# Fitting a nanobody to the helices of ribosomal protein uL29

The starting design was a 126-residue nanobody set against a helical face of large ribosomal subunit protein uL29 from Chloroflexota. Every structure and outcome described here was computed, and none was measured in a lab.

Target sequence: MRAKEVREMSLEKAEETLEDAREAFFKLRFQFATGQLPDTSKLRTARREIARIATVVREMERAQEVSK

Starting nanobody: DVQLVESGGGLVQAGGSLRVSCAASGRTSDIYVMGWFRQAPGKEREFVAAISPSSGRTYYADSVKGRFTISRDSAKNTVYLQMNSLKPEDTAVYYCAADEQIIDYSRGEVTTTIYWGQGTQVTVSS

Predicted structure:
């Protein structure tokens, strides 16, 4: 998911999207830990997805603090 | 760091029930999910169940769904696995696991660590 798409969400929806990305990541990590993840590049992709969404969520939170 | 201590394992007859618990201690604020894995002799460690402390969502392997229930006591940082209708095939060492996810929002970085307990033996006799 691209940062532009996240910025178009409400903060609540963006936070939910972050939670979904974190869930997807832990499932991949558990698959890796049990030898059931054939494509380990998916771990790096999922980690970067979390980082991207989290950065935008933080930007949105800071924008709310300033708008007061 | 995080330390995980399992308890409640033992010997039980087929069709019986057993409850195992896992207490987390140390720096637990960044634990995203806690769960259970098991490993039978000569087999790979396999996923059993997990619970997200933030959302309360639960996850089960197909082989235990409907028989096992995972739950959490947030006040005690403890996760429980209630195992009902036990079968000899459930015999294994049961490991508690915690997935720590630390998000550095300023750097856009994610650090993750899986912590494992020492394991508790569950033996189901026929």
């Amino acid at each position: 998911m691209r940062a532009k798409e996240v910025r178009e969400m409400s903060l609540e929806k963006a936070e939910e999207t972050l939670e979904d990305a974190r869930e997807a990541f832990f499932k991949l990590r558990f698959q890796f830990a049990t030898g059931q993840l054939p494509d380990t590049s998916k771990l790096r992709t999922a980690r970067r997805e979390i980082a991207r969404i989290a950065t935008v969520v933080r930007e949105m939170e800071r924008a709310q603090e300033v708008s007061k | 760091d995080v330390q995980l201590v399992e308890s409640g394992g033992g010997l039980v007859q087929a069709g019986g029930s057993l409850r195992v618990s896992c207490a987390a201690s140390g720096r637990t604020s960044d634990i995203y999910v806690m769960g259970w894995f098991r490993q039978a002799p000569g087999k790979e460690r396999e996923f059993v169940a997990a619970i997200s402390p933030s959302s309360g969502r639960t996850y089960y392997a197909d082989s235990v769904k409907g028989r096992f229930t995972i739950s959490r006591d947030s006040a005690k940082n403890t996760v429980y696995l209630q195992m009902n209708s036990l079968k000899p095939e459930d015999t294994a060492v049961y490991y508690c696991a915690a997935d720590e996810q630390i998000i550095d929002y300023s750097r856009g970085e994610v650090t993750t660590t899986i912590y494992w307990g020492q394991g508790t033996q569950v033996t189901v006799s026929s």

Residues are numbered sequentially along each chain, without an antibody numbering scheme.

The middle of the target's site was an aromatic patch made of Phe25, Phe26 and Phe30. Around it lay acidic Glu19 and Glu23 and basic Arg22 and Arg29. The binder covered the patch with Tyr32 and Val33 from CDR1, Tyr59 from CDR2, Thr112 and Ile114 from CDR3, and framework residues Phe37 and Phe47. Its long CDR3 loop also held the two arginines through Gln101 and Asp99, and reached a second helical stretch of the target, from Arg47 onward.

Each variant was made from, and compared with, the best design so far, called the template.

## The aromatic patch and its acidic edge

For Val33→His + Glu109→Gln, the predicted change in binding was a decrease. Val33 had rested against the target's Phe26 and Phe30, whereas histidine lay against Glu23 and Phe26. Next door, the binder's Tyr32 lost its packing with those same two residues and its hydrogen bond to the Glu23 backbone, which suggested that histidine crowded it. Gln109 only grazed the target's Ala51, though its effect could not be separated out.

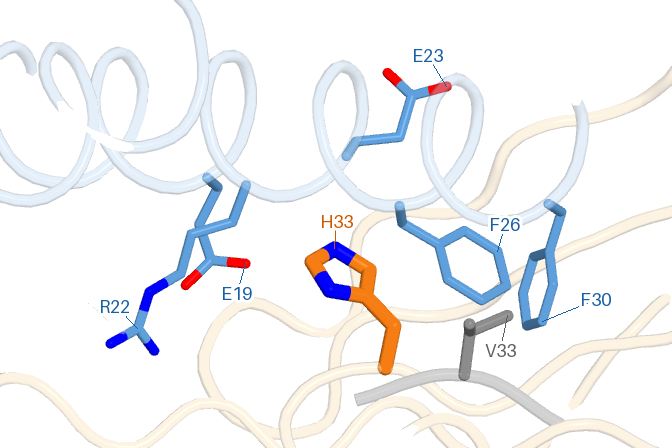
Val33→His, with the old side chain in gray, the new one in orange, and target residues including Glu23, Phe26 and Phe30 in blue. The close-ups each come from a single predicted structure, whose polar contacts are dashed; the description keeps to bonds found in a majority of the models.

After Ser54→Ala, predicted affinity stayed about level with the template's. Serine and alanine both merely brushed the target's Glu19, so the hydroxyl seemed to contribute little in this setting. The template kept its serine.

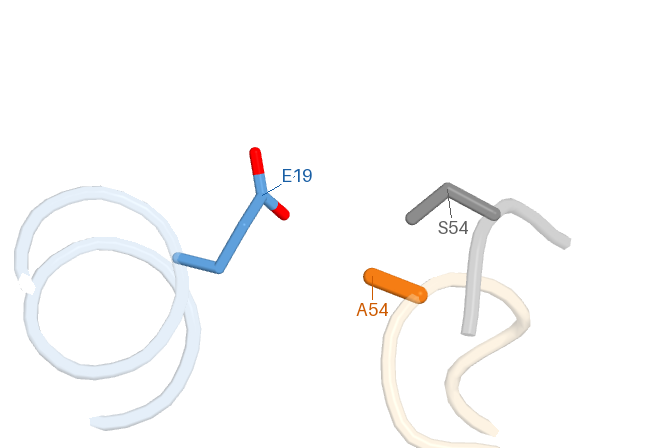
Ser54→Ala beside the target's Glu19.

The computed result for Thr111→Ile + Ile114→Tyr was weaker binding. Thr111 had only skimmed the target's Arg47, while Ile114 had packed against Arg29 and Phe30. The variant could not be placed reliably on the target, so there were no trustworthy new contacts to explain the loss.

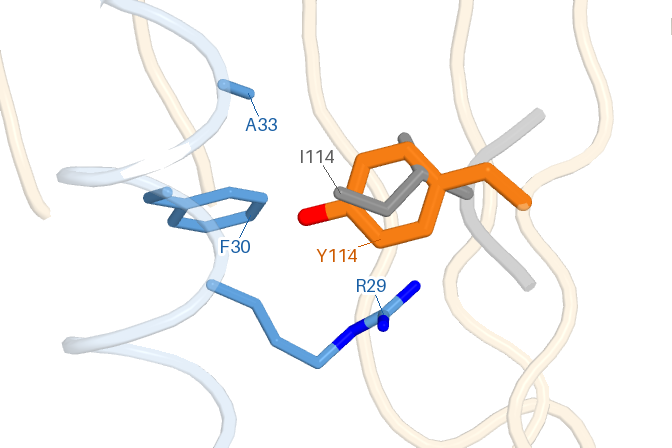
Ile114→Tyr with the target's Arg29, Phe30 and Ala33.

## CDR3 and the target's arginines

The binder bearing Ser106→Asp was predicted to engage the target more tightly than the template did. Serine had made no lasting contact, but aspartate formed salt bridges with the target's Arg58 and Arg62. A carboxylate within reach of two positive side chains was the likely source of the gain, and Asp106 joined the template.

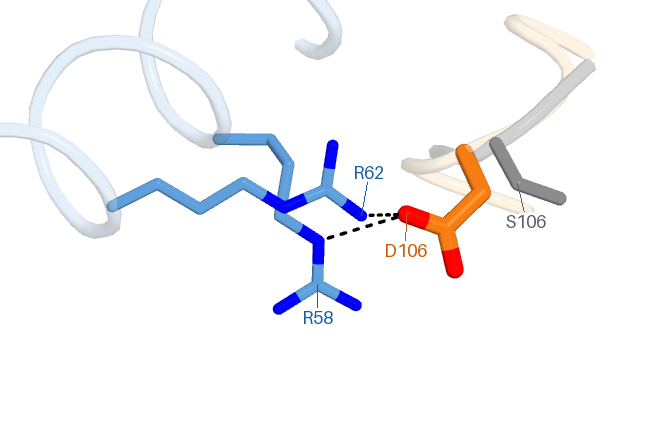
Ser106→Asp with the target's Arg58 and Arg62.

With Val110→Ile + Ile114→Pro, the modelled interaction suffered. Ile110 kept valine's contacts with the target's Arg47 and Ile50 and added Phe25. Pro114, however, gave up the packing against the target's Arg29 and Phe30. Proline has little reach and constrains the backbone, making it the likelier cause.

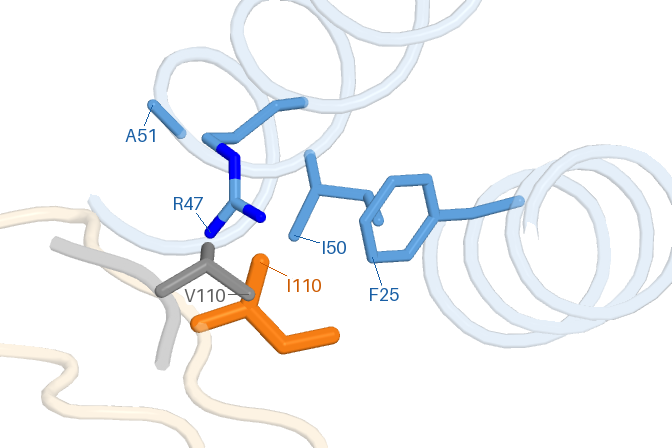
Val110→Ile among the target's Phe25, Arg47, Ile50 and Ala51.

Thr112→Ala brought an increase in predicted binding. Threonine had packed against the target's Phe25 and Arg29 and hydrogen-bonded to the arginine. Alanine kept the packing without the bond, so the contacts alone did not explain the gain. Perhaps a small, unbranched side chain simply fitted better. Ala112 was carried forward.

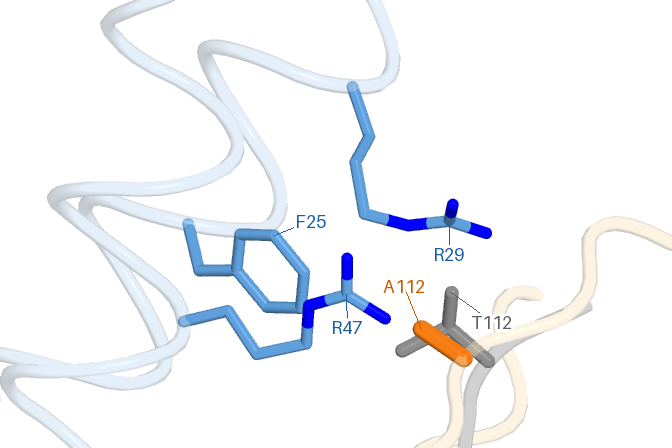
Thr112→Ala near the target's Phe25, Arg29 and Arg47.

Following Ile103→Phe + Thr113→Gln, predicted affinity fell sharply. Phe103 still met the target's Arg22 and Ile50 and also reached Ala54, while position 113 stayed at the fringe of Arg29. Elsewhere in the loop, Gln101 lost its backbone hydrogen bond to the target's Arg22, Tyr105 left the target's Leu18, and Asp106 lost its bridge to Arg58. The larger ring may have made room for itself at its neighbors' expense.

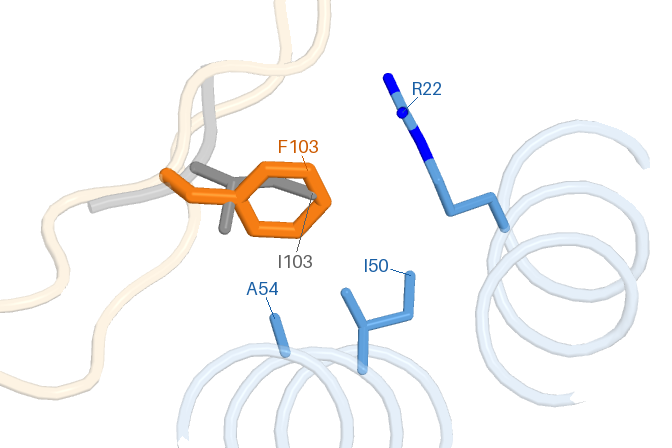
Ile103→Phe with the target's Arg22, Ile50 and Ala54.

For Gln101→Gly + Asp106→Asn, the computation gave much weaker binding. Gln101 had held the target's Arg22 through packing and hydrogen bonds involving both backbone and side chain, and glycine hardly reached it. Neutral Asn106 lost the salt bridges to the target's Arg58 and Arg62. The binder's Tyr32 also shed contacts. Two polar anchors had gone at once, and both probably mattered.

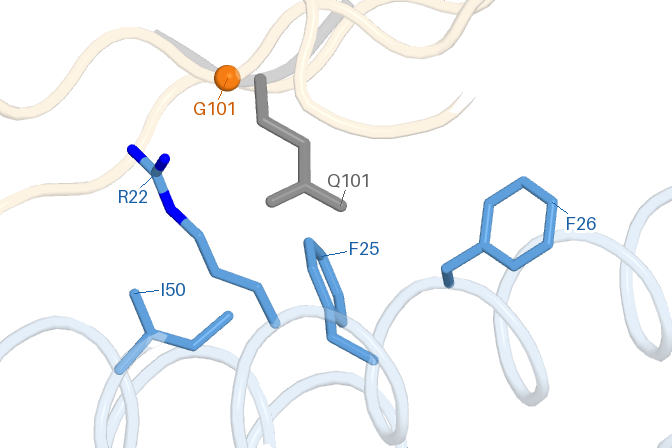
Gln101→Gly with the target's Arg22, Phe25, Phe26 and Ile50.

## CDR1 over the target's Phe26

The binder carrying Tyr32→Phe + Asp99→Asn was expected to hold the target less tightly than the template did. Phe32 preserved the ring's packing but, lacking a hydroxyl, lost the hydrogen bonds to the target's Glu19 and Glu23. Asn99 stayed against the target's Phe30 but lost the salt bridge to Arg29. Keeping the shapes without the polar chemistry was apparently not enough.

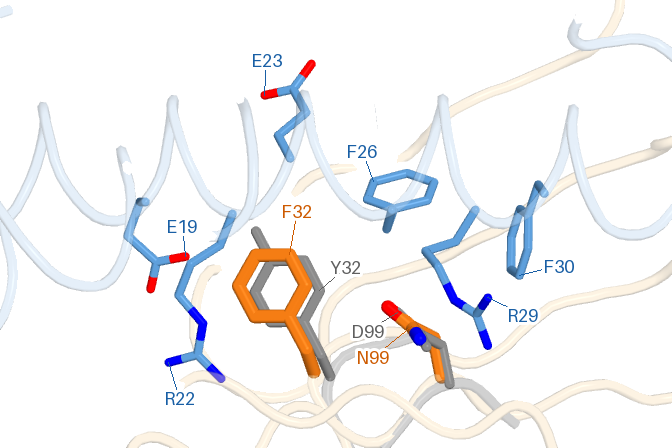
Tyr32→Phe + Asp99→Asn with target residues including Glu19, Glu23, Arg29 and Phe30.

In the Tyr32→Ala + Val33→Tyr variant, the predicted interaction suffered badly. Tyr32 had spanned the target's Glu19, Arg22, Glu23 and Phe26, while alanine made only glancing contact with Arg22. Tyr33 took over much of that packing and a hydrogen bond to the Glu23 backbone, but touched neither Glu19 nor valine's former partner Phe30. A tyrosine one position along seemed a poor substitute.

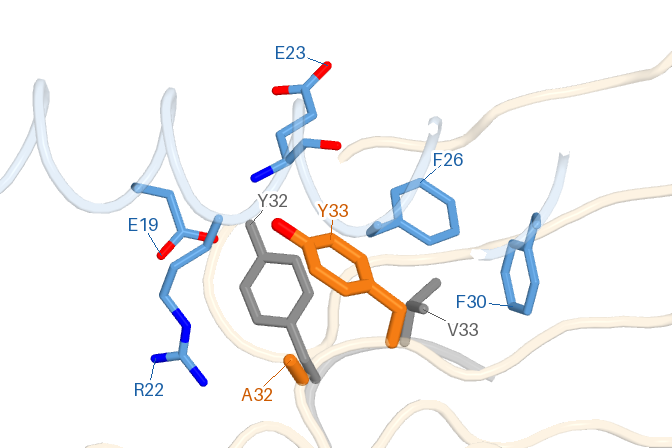
Tyr32→Ala + Val33→Tyr with the target's Glu19, Arg22, Glu23, Phe26 and Phe30.

For Asp30→Tyr + Val33→Ala, the predicted change was an increase in binding. The binder's position 30 made no stable contact before or after. Ala33 kept the target's Phe26 and let go of Phe30, but the binder's Ala50 now lay against both rings, and its Arg57 against the target's Glu23. Trimming position 33 may have let CDR2 settle closer, although neither edit was tested alone. Both entered the template.

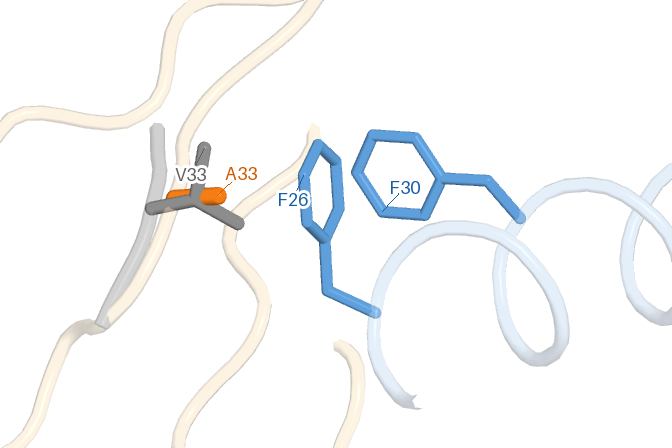
Val33→Ala beside the target's Phe26 and Phe30.

Predicted affinity after Tyr32→Trp + Gly108→Arg was lower than the template's. Tryptophan still covered the target's Glu19, Arg22 and Phe26, but lost the packing with Glu23 and all of tyrosine's hydrogen bonds. Arg108, like glycine, scarcely met the target's Ala51 and Thr55. The contacts again pointed toward the value of the tyrosine hydroxyl.

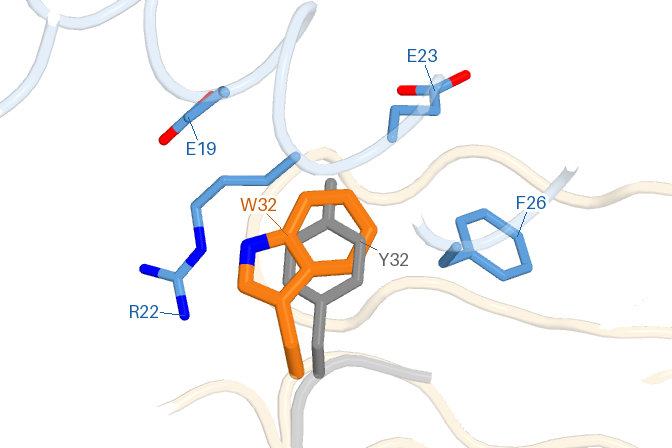
Tyr32→Trp with the target's Glu19, Arg22, Glu23 and Phe26.

## The packing surfaces of CDR2 and CDR3

Computed binding for Gly108→Arg + Ala112→Val was far weaker. Val112 touched the target's Phe25 and Arg29 as alanine had, and Arg108 now leaned on the target's Thr55. Meanwhile the binder's Tyr105 and Asp106 lost their contacts with Leu18 and Arg58, respectively. Valine is branched like the threonine that alanine had replaced, so the result fitted a preference for something small at 112, though Arg108 may have shared the cost.

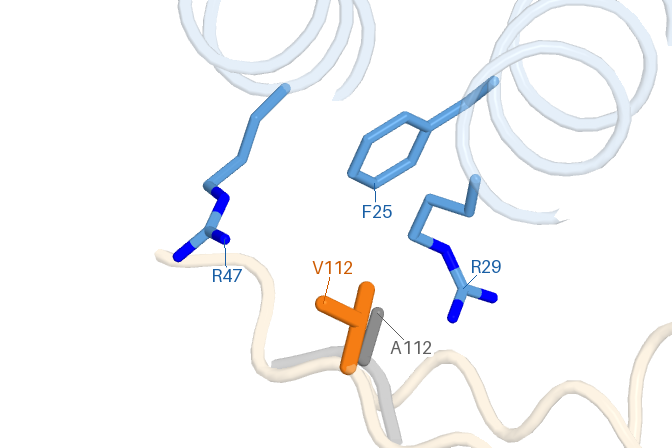
Ala112→Val near the target's Phe25, Arg29 and Arg47.

The binder bearing Ile103→Pro was modelled as engaging the target far less tightly than the template did. Isoleucine had spanned the target's Arg22 and Ile50, and proline kept neither contact. The binder's Val110, Thr113 and Trp116 also lost contacts with the target's Arg47, Arg29 and Ala33, respectively, suggesting that the rigid ring had reshaped the loop.

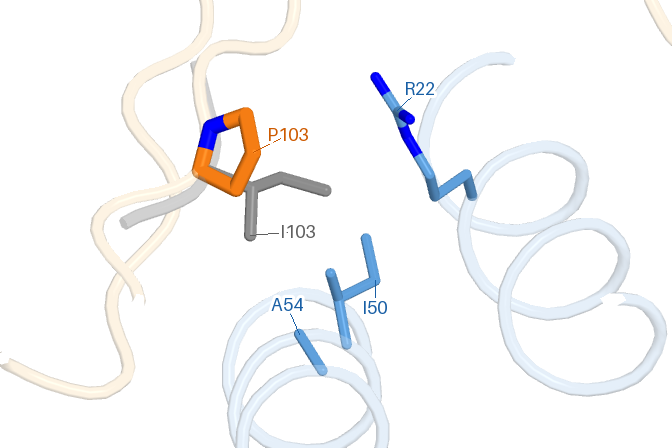
Ile103→Pro with the target's Arg22, Ile50 and Ala54.

With Ala50→Leu + Gly108→Leu, the modelled interaction suffered heavily. Leu50 met the target's Phe26 and Phe30 just as alanine had, and Leu108 gained packing against the target's Thr55. But the binder's Phe47 came off Phe30, and its Tyr59 stopped packing against Glu23 and Phe26. Leu50 plausibly acted as a wedge, holding nearby aromatic side chains away from the target.

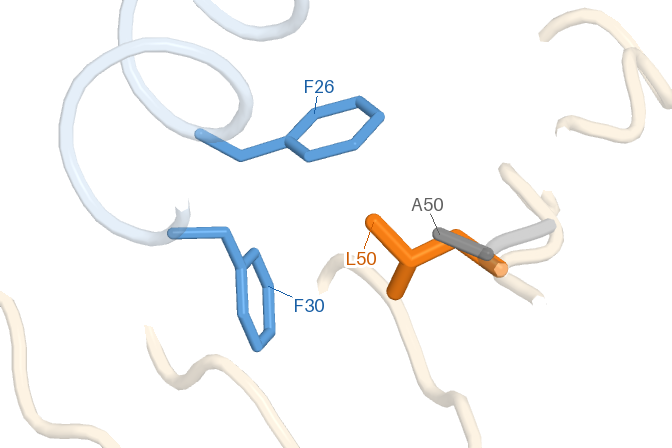
Ala50→Leu beside the target's Phe26 and Phe30.

Ile103→Thr produced a large decrease in predicted binding. Threonine traded isoleucine's packing against the target's Arg22 and Ile50 for a hydrogen bond to Arg22, and the binder's Gln101 lost much of its hold on that arginine. Arginine has a hydrocarbon stem as well as a charged tip, and isoleucine's nonpolar packing may have helped position it for Gln101.

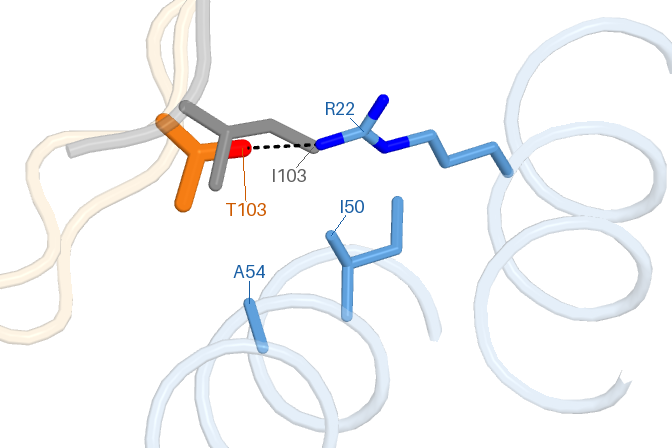
Ile103→Thr with the target's Arg22, Ile50 and Ala54.

Following Ser52→Val + Ile114→Met, predicted affinity rose. Ser52 had made no steady contact, whereas valine added a hydrophobic surface against the target's Phe26. Flexible Met114 kept isoleucine's partners, Arg29 and Phe30. The binder's framework also gained contacts with the target's Ala33, through Phe37 packing and a hydrogen bond from Arg45 to the backbone. These additions apparently outweighed small losses at the binder's Tyr32 and Tyr59. Both edits were kept, with their individual shares unknown.

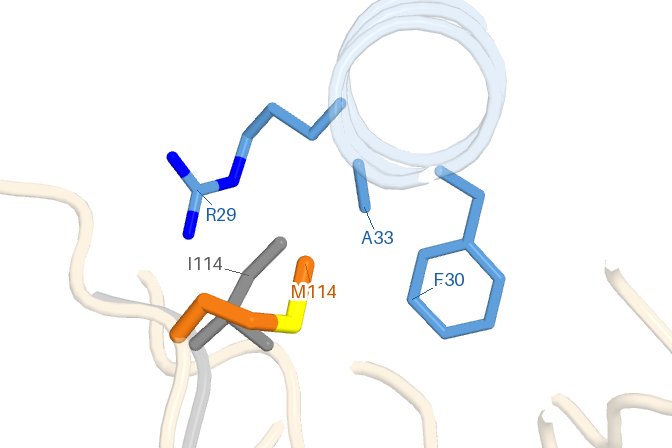
Ile114→Met with the target's Arg29, Phe30 and Ala33.

The computed outcome for Ala50→Gly + Val110→Asn was much weaker binding. Glycine removed the methyl group that had touched the target's Phe26 and Phe30. Asn110 stayed against the target's Arg47 and Ile50 but lost Ala51, and it put a polar amide on a largely nonpolar surface. Either loss of hydrophobic contact could have contributed.

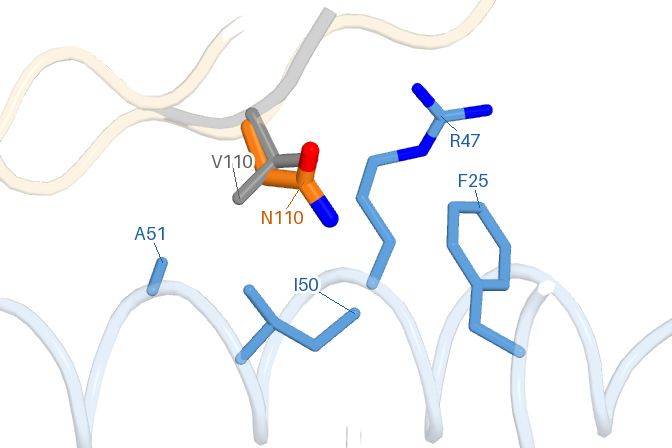
Val110→Asn among the target's Phe25, Arg47, Ile50 and Ala51.

## The whole interface

The best design carried Asp30→Tyr + Val33→Ala + Ser52→Val + Ser106→Asp + Thr112→Ala + Ile114→Met. It was predicted to bind far better than the starting nanobody, and its interface was modelled with confidence.

Final sequence: DVQLVESGGGLVQAGGSLRVSCAASGRTSYIYAMGWFRQAPGKEREFVAAIVPSSGRTYYADSVKGRFTISRDSAKNTVYLQMNSLKPEDTAVYYCAADEQIIDYDRGEVTATMYWGQGTQVTVSS

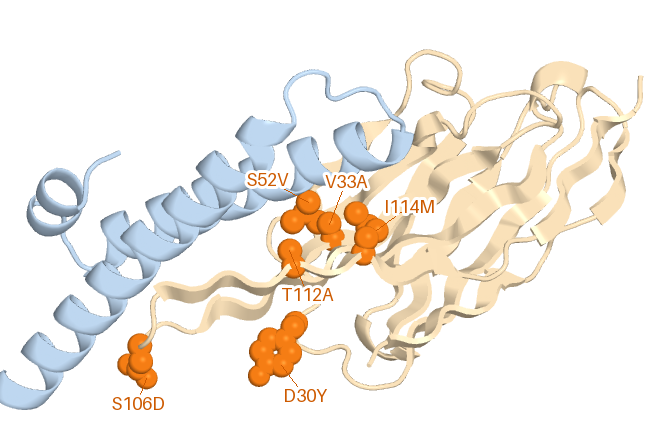
The final complex, with the target in pale blue, the binder in pale orange, and side chains that differ from the start as orange spheres.

Over the target's aromatic patch, the predictions favored closely fitted nonpolar side chains. Alanine beat threonine at the binder's position 112 in a direct comparison. Paired edits supported alanine at 33 and 50, valine at 52 and methionine at 114. Toward the target's Ile50, isoleucine at 103 outperformed both proline and threonine, and valine remained the choice at 110.

Around that core, the predictions favored specific polar partners: the binder's Tyr32 with its hydroxyl for the target's Glu19 and Glu23, Gln101 for Arg22, Asp99 for Arg29, and Asp106 for Arg58 and Arg62. Of these, only Asp106 was isolated by a single edit.

They disfavored variants that added bulk at the binder's positions 33, 50, 103, 108 or 112, put proline at 103 or 114, or removed the polar anchors. An extra contact did not guarantee stronger predicted binding, especially when neighboring residues lost their hold on the target.